The starting design is a 117-residue nanobody (VHH) that lies across a helix and neighboring strands of its target, a DUF4258 domain-containing protein from Paenibacillaceae. All structures and binding effects described here are computed, not measured.

Target sequence: MNQDDAILKVIKKLSDLGSYILTNHATDQRIVRGMSIQDVEDVLCNPTKIIRTDVINSISTYKIEGGFKKQRLAVEISGQNVVIVITAMD

Starting nanobody: QVQLQESGGGLVQPGGSLRLSCAASGSTISGKVVGWYRQAPGKQREPVAISILDDDTDYAEPVKGRFTISRDNAQNKVYLQMNSLKPEDTAVYYCWLLNLQYAPGSWGQGTQVTVSS

The two are predicted to dock like this:
């Protein structure tokens, strides 16, 4: 298990427990891209790879791919172990 | 700055046991990912045992049933109990801490484990 695999496992674990929220921007972007809330949850609960990790203001943002439809989200993980969906992509 | 200091490595005979310790400073380990990686000469660093969010663990297949990761959040320490050691376990062992808010993770300097007759 490399660092990416550990990050994906944490995202899945937290998401399975319901420890995630969407920002207003992420909500807007998922609608623009035709993603249902169930599609977002499918990515969060079934992440398969990290496309890239960006560091913005010392906070890591993970672009992940997952779910049956292989859709993509950008997420952060808070210090309280909540997955924060920042935007939907693709 | 996060600092990780490993100890407990050494020379041991096949079938023997060692307990590695990792003391963390500059960050707490509670609620974070901590683990042990190893690197044998000429090989890439590989995961050995990972402790996720205080209550979940994952082990590399070659060490399952022989190695146990544990943590002491109050003393900010991570341990690796290594039993039934084999020559194939010979490597430098690294402690690793990942705060998922602030990737990338932090590495210790490593401790040598040598399993030889």
């Amino acid at each position: 298990m490399n660092q990416d695999d550990a990050i994906l496992k944490v995202i899945k674990k937290l998401s399975d427990l319901g420890s995630y929220i969407l920002t207003n921007h992420a909500t807007d972007q998922r609608i623009v891209r035709g993603m249902s809330i169930q599609d977002v949850e499918d990515v969060l609960c079934n992440p398969t790879k990290i496309i890239r990790t960006d560091v913005i203001n010392s906070i890591s943002t993970y672009k992940i791919e997952g779910g049956f439809k292989k859709q993509r989200l950008a997420v952060e993980i808070s210090g309280q172990n909540v997955v924060i969906v920042i935007t939907a992509m693709d | 700055q996060v600092q990780l200091q490993e100890s407990g490595g050494g020379l041991v005979q096949p079938g023997g046991s060692l307990r590695l310790s990792c003391a963390a400073s500059g960050s707490t380990i509670s609620g974070k990912v901590v683990g042990w990686y190893r690197q044998a000469p000429g090989k890439q660093r590989e995961p050995v045992a990972i402790s996720i969010l205080d209550d979940d663990t994952d082990y590399a297949e070659p060490v399952k049933g022989r190695f146990t990761i544990s943590r002491d959040n109050a003393q900010n320490k991570v341990y690796l109990q290594m039993n039934s050691l084999k020559p194939e376990d010979t490597a430098v062992y690294y402690c690793w801490l990942l705060n998922l808010q602030y990737a990338p993770g932090s590495w210790g300097q490593g401790t040598q484990v040598t399993v030889s007759s």

Numbering is sequential along each chain, with no antibody scheme. The binder's CDR2 meets the helix, where Asp55 and Asp56 form salt bridges with target Lys13, and Asp58 with target Lys9. In CDR3, Leu100 rests against target Ile7, Val10 and Ile77, while Gln101 pairs backbones with target Ser60. CDR1 reaches target Asn81, and the framework holds target Met1. Each design is made from, and compared with, the best so far, called the template.

## Design 1: Q101Y

Q: What happens when Gln101 in CDR3 becomes tyrosine?

A: With Q101Y, the modelled interface deteriorates. The backbone pairing with target Ser60 survives and the ring reaches target Ser78, but the hydrogen bond to the backbone of target Gly79 disappears. Glutamine's amide probably suits this stretch of backbone better than a ring does.

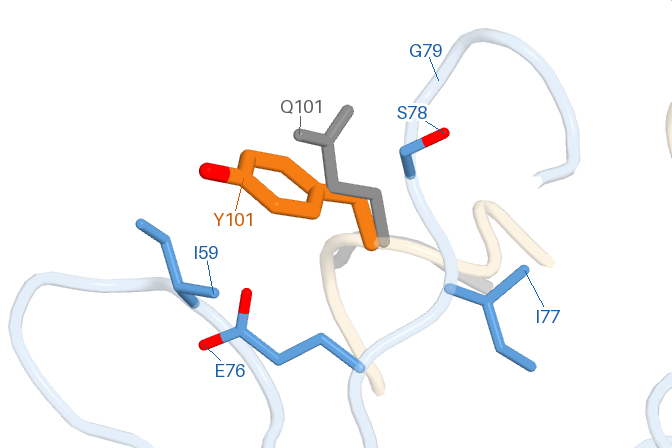
Q101Y near target Ile59, Ser78 and Gly79, with the old side chain gray, the new one orange and target residues blue. The close-ups each come from a single predicted structure, whose polar contacts are dashed; the description keeps to bonds found in a majority of the models.

## Design 2: I52L+Y102T

Q: How does leucine at 52 in CDR2 fare alongside threonine at 102 in CDR3?

A: I52L+Y102T is expected to be a stronger binder and becomes the template. Leu52 keeps the contact with target Lys9 and adds target Ala6, perhaps because its branching fits the helix better. Thr102 only grazes target Ser58 and Ile59, where tyrosine had packed. Neither swap can be credited alone.

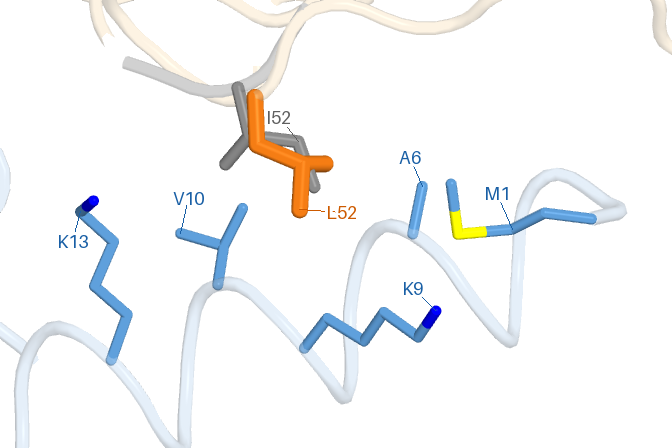
I52L beside target Ala6, Lys9 and Val10.

## Design 3: G31F

Q: What does a phenyl ring do at Gly31 in CDR1?

A: G31F makes the modelled interface deteriorate. Either residue hydrogen-bonds through its backbone to target Asn81, and the ring gains no packing. The contacts do not explain the decline.

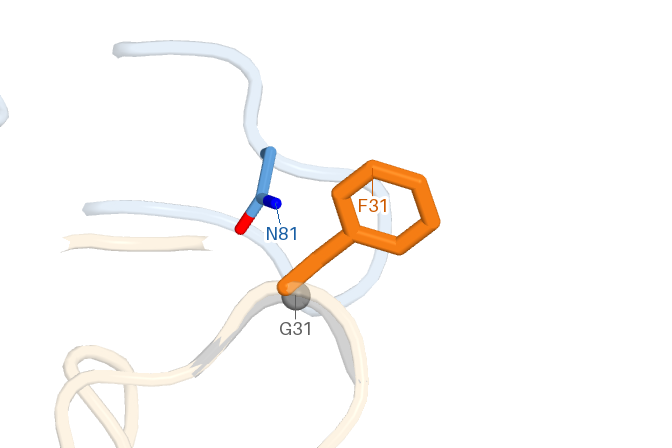
G31F next to target Asn81.

## Design 4: G31F+A103G

Q: What if that swap is paired with glycine at 103 in CDR3?

A: A weaker binder is expected from G31F+A103G. Position 31 keeps its bond to target Asn81, but position 103 loses its packing against target Tyr62 and its backbone bond to target Ser60. Since G31F alone also falls behind, the missing methyl group need not be the cause.

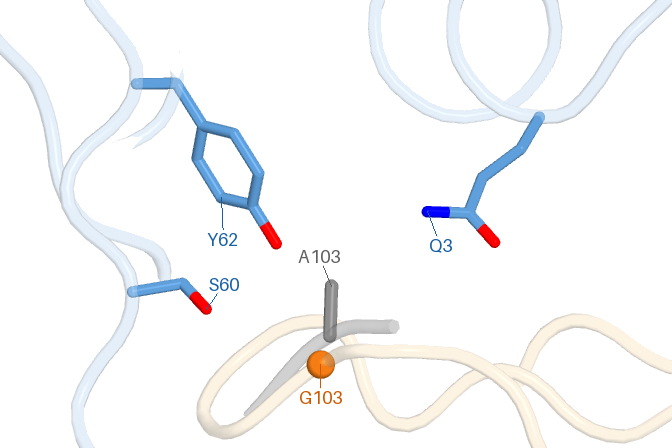
A103G among target Gln3, Ser60 and Tyr62.

## Design 5: L53F+L100I

Q: What comes of exchanging two interface leucines for other hydrophobic residues?

A: The modelled interface deteriorates sharply with L53F+L100I. Position 53 trades target Val10 for Leu14, and binder Asp55 loses its salt bridge. Ile100 keeps leucine's contacts and adds packing against target Tyr62. Shape may matter as well as hydrophobicity, though either swap could be responsible.

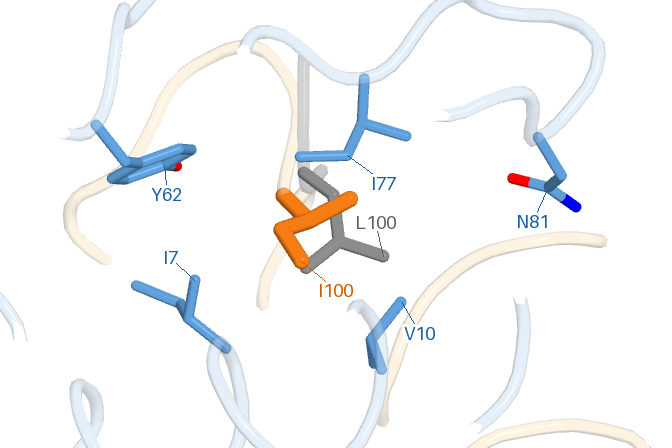
L100I amid target Ile7, Val10, Tyr62 and Ile77.

## Design 6: L53Y

Q: How does tyrosine compare with leucine at 53 in CDR2?

A: L53Y leaves the modelled interface about as good as before, and the template stays. The ring remains against target Val10 while exchanging target Lys13 for Leu14. A salt bridge to that lysine passes from binder Asp55 to Asp54. An aromatic residue can apparently cover this hydrophobic patch too.

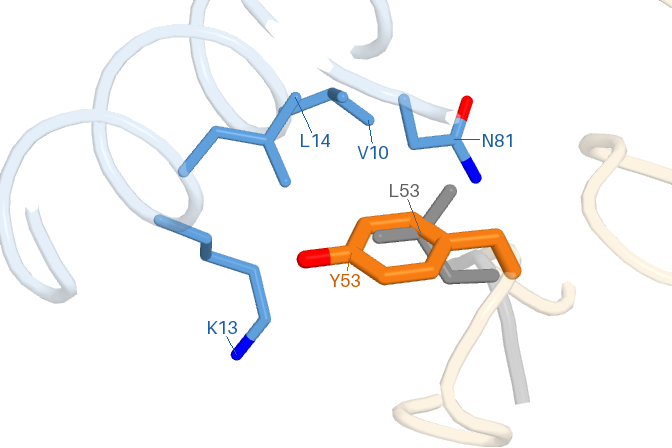
L53Y with target Val10, Lys13 and Leu14.

## Design 7: L98I+P104T

Q: What do two beta-branched side chains do in CDR3?

A: Predicted binding is essentially unchanged by L98I+P104T, and neither swap is kept. Ile98 retains target Gln3 but loses target Ile7, while position 104 still only brushes that glutamine. Binder Gln101 gains hydrogen bonds to the target backbone, which may offset the lost packing.

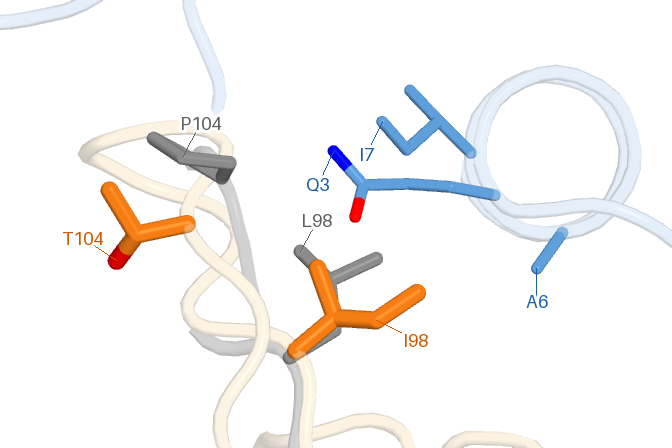
L98I+P104T near target Gln3, Ala6 and Ile7.

## Design 8: D55P

Q: What follows when proline replaces Asp55 in CDR2?

A: With D55P the modelled interface improves, giving a new template. The salt bridge from position 55 to target Lys13 is gone, but binder Leu53 and Asp54 both gain backbone hydrogen bonds to that lysine. Proline restricts backbone rotation and may hold the loop in a shape that offers these bonds.

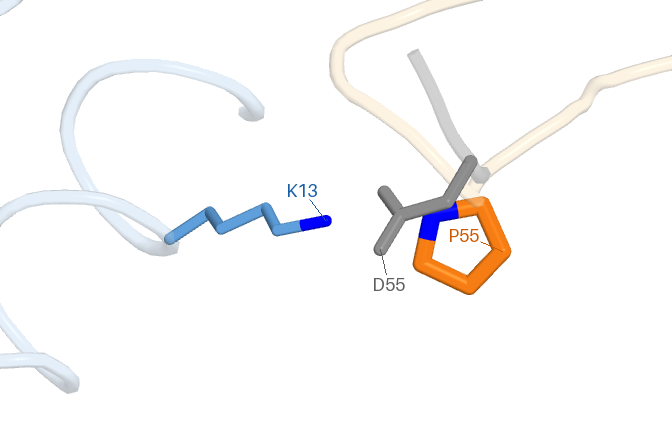
D55P beside target Lys13.

## Design 9: L53Q

Q: How does a polar amide fare at position 53?

A: L53Q is expected to be a much weaker binder. Leucine lay against target Val10, Lys13 and Leu14, whereas glutamine finds no lasting contact. The backbone bonds from binder positions 53 and 54 to that lysine also vanish, suggesting that hydrophobic packing anchors the loop.

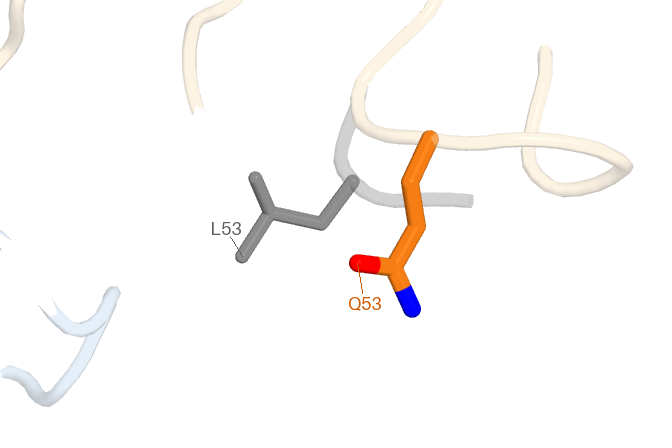
L53Q, with the old binder superimposed on the new pose.

## Design 10: D56Q+A103S

Q: What is the effect of neutralizing position 56 while adding a hydroxyl at 103?

A: The modelled interface deteriorates under D56Q+A103S. Gln56 loses aspartate's salt bridge and scarcely reaches target Lys13, while Ser103 keeps alanine's contacts with target Ser60 and Tyr62. The lost charge pair is the likelier cause, although it is not tested alone.

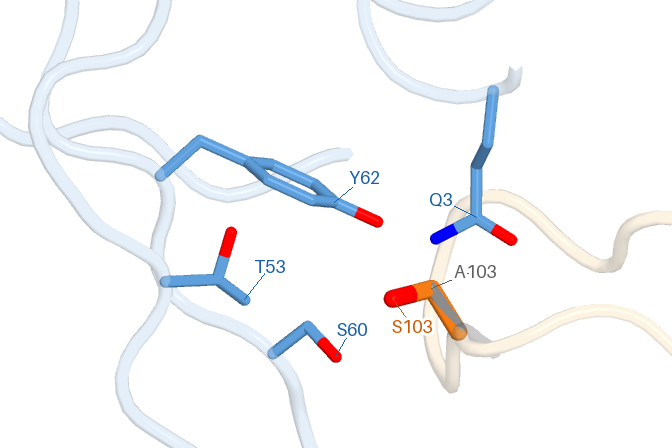
A103S near target Gln3, Ser60 and Tyr62.

## Design 11: Q101L

Q: What if position 101 carries leucine?

A: Q101L gives what is expected to be a far weaker binder. It keeps the packing against target Ile59 and the backbone pairing with target Ser60, but loses target Ser78. As tyrosine also falls short here, the site seems to prefer a slender polar side chain able to bond to the target backbone.

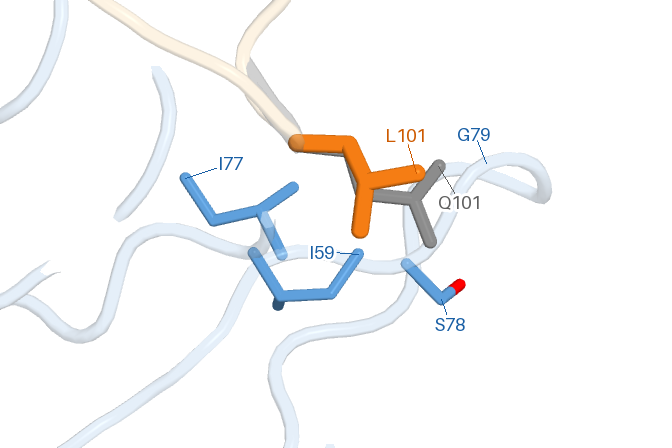
Q101L among target Ile59, Ile77, Ser78 and Gly79.

## Design 12: G105L

Q: What happens when Gly105 in CDR3 acquires a side chain?

A: G105L causes the modelled interface to deteriorate badly. Glycine's backbone hydrogen bond to target Gln3 gives way to a glancing contact, and binder Trp96 loses its packing against the same residue. The loop may need glycine's small size or conformational freedom here.

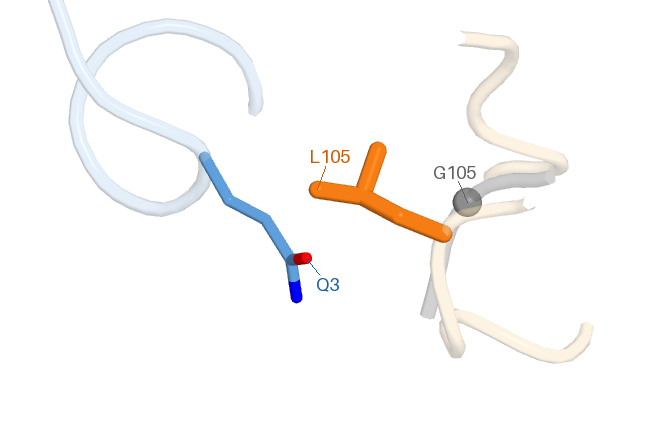
G105L next to target Gln3.

## Design 13: L53S

Q: How does serine serve at position 53?

A: A much weaker binder is expected with L53S. Like glutamine, serine holds none of leucine's contacts with target Val10, Lys13 and Leu14, and binder Asp54 again loses its bond to the lysine. Both polar swaps probably lack the nonpolar surface that leucine and tyrosine supply.

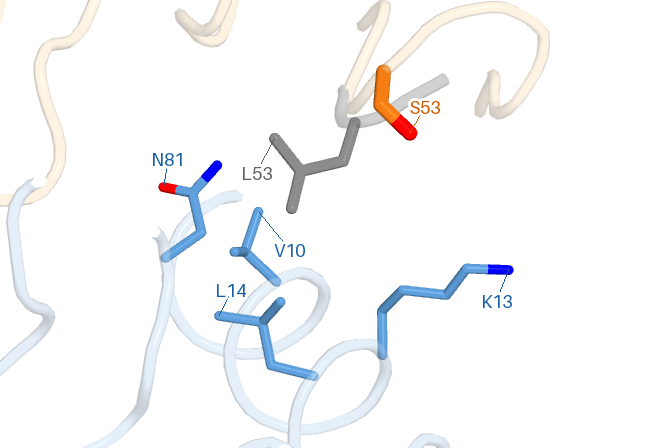
L53S with target Val10, Lys13 and Leu14.

## Design 14: D54E+P104S

Q: What results from a longer acid at 54 together with serine at 104?

A: D54E+P104S improves the modelled interface and becomes the template. Glu54 keeps the backbone bond to target Lys13, and Ser104 loses proline's faint contact with target Gln3. Elsewhere, binder Gln101 gains bonds to the backbone of target Ile77 and Ser78, while other contacts come and go. The benefit may be indirect and cannot be assigned to either swap.

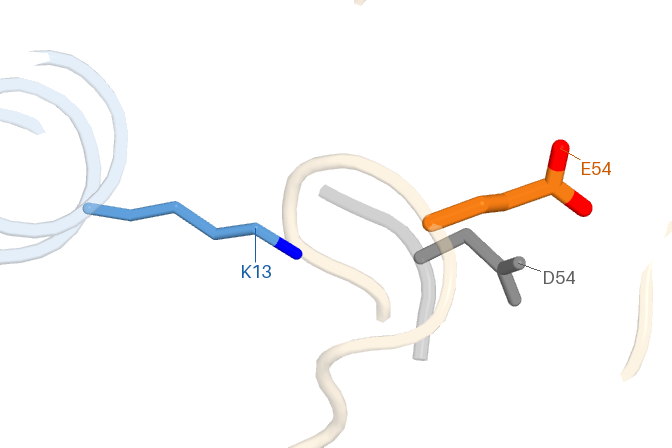
D54E beside target Lys13.

## Design 15: G31F+A103G

Q: How do the swaps of design 4 behave on this template?

A: This time G31F+A103G leaves predicted binding about level, and the template stands. Phe31 packs against target Gln80 and Asn81 and bonds to the latter, which glycine only skimmed. Gly103 replaces packing against target Tyr62 with a backbone bond. Losses elsewhere, including binder Leu53's contact with target Asn81, may cancel the gains.

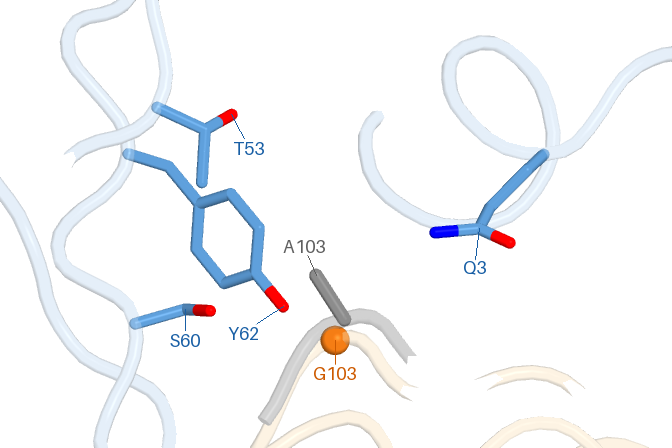
A103G near target Gln3, Thr53, Ser60 and Tyr62.

## Design 16: G31F

Q: And what does Phe31 do here by itself?

A: The modelled interface holds roughly steady with G31F, so glycine stays. The ring again meets target Gln80 and Asn81, but binder Gln101 loses its bonds to target Ile77 and Ser78. Comparison with design 3 shows that a swap's effect can depend on its template.

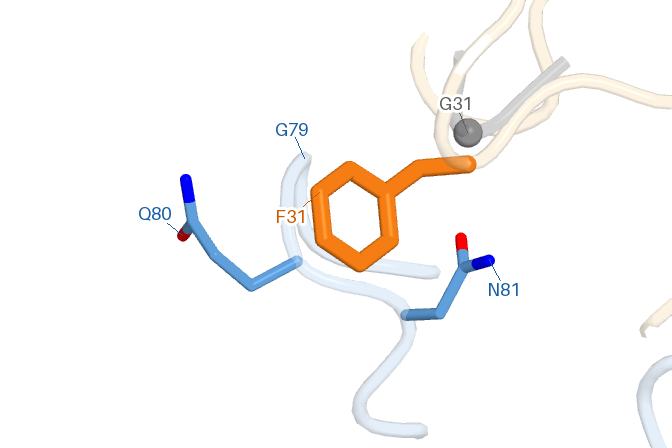
G31F alongside target Gly79, Gln80 and Asn81.

## Design 17: N99D

Q: What does a negative charge do at position 99 in CDR3?

A: N99D is expected to bind about as well as the template and is not adopted. Asparagine and aspartate both sit at the fringe of target Tyr62, and the new charge finds no partner on the target.

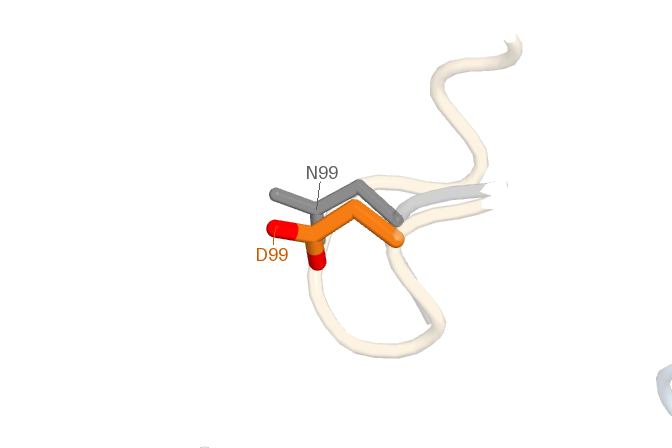
N99D in close-up.

## Design 18: T102I

Q: What if Thr102 becomes isoleucine?

A: With T102I, a weaker binder is expected. The backbone bond to target Ser60 persists, but the larger side chain adds no packing. Binder Gln101 loses its bonds to target Ile77 and Ser78, yet designs 16 and 17 tolerate that loss, so the cause remains unclear.

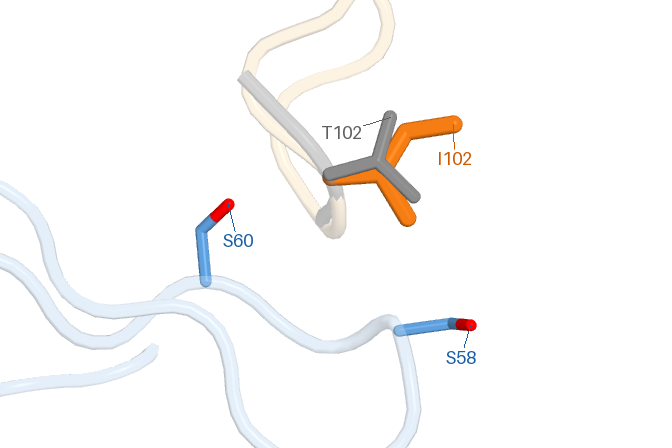
T102I beside target Ser58 and Ser60.

## Design 19: D58N+L98Y

Q: How does an amide at 58 combine with a ring at 98?

A: The modelled interface deteriorates greatly with D58N+L98Y. Asn58 still touches target Met1 but cannot form the salt bridge to target Lys9. Tyr98 keeps target Ile7 and loses target Gln3. Lost charge, added bulk or both could be responsible.

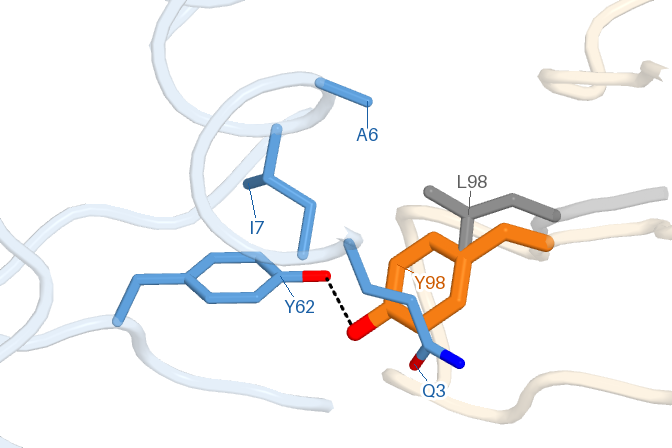
L98Y among target Gln3, Ala6, Ile7 and Tyr62.

## The final template

Design 14 is the best overall. It carries I52L+D54E+D55P+Y102T+P104S, has a confidently predicted interface, and is expected to be a much stronger binder than the starting nanobody.

Final sequence: QVQLQESGGGLVQPGGSLRLSCAASGSTISGKVVGWYRQAPGKQREPVAISLLEPDTDYAEPVKGRFTISRDNAQNKVYLQMNSLKPEDTAVYYCWLLNLQTASGSWGQGTQVTVSS

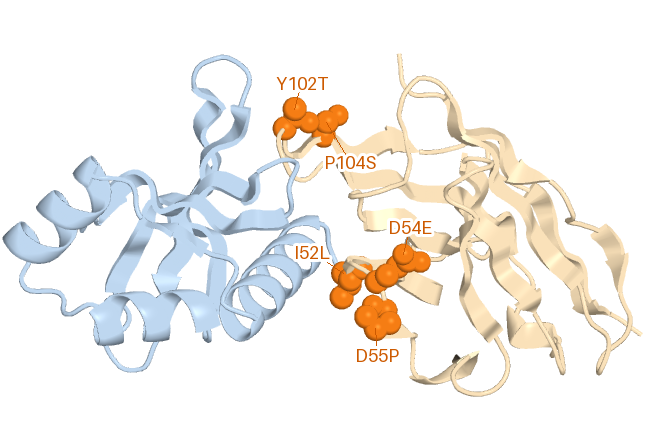
The final complex, with the target pale blue, the binder pale orange and side chains that differ from the start as orange spheres.

Along the target helix, the predictions favor hydrophobic packing flanked by acids. Binder Leu52 covers target Ala6 and Lys9, and position 53 needs nonpolar bulk against target Val10 and Leu14, from leucine or tyrosine. Binder Asp56 and Asp58 pair with target Lys13 and Lys9, respectively, while Pro55 appears to shape the loop for backbone bonding.

In CDR3, they favor keeping Leu98 against target Gln3 and Ile7, Leu100 against target Val10 and Ile77, and Gln101 and Thr102 for hydrogen bonds along the target's strands. Framework Tyr37 and Pro47 hold target Met1, though neither is varied.

The predictions argue against glutamine or serine at binder position 53, leucine or tyrosine at 101, isoleucine at 102 and leucine in place of Gly105. Neutralizing Asp56 or Asp58 also looks unfavorable, although that evidence comes only from paired swaps.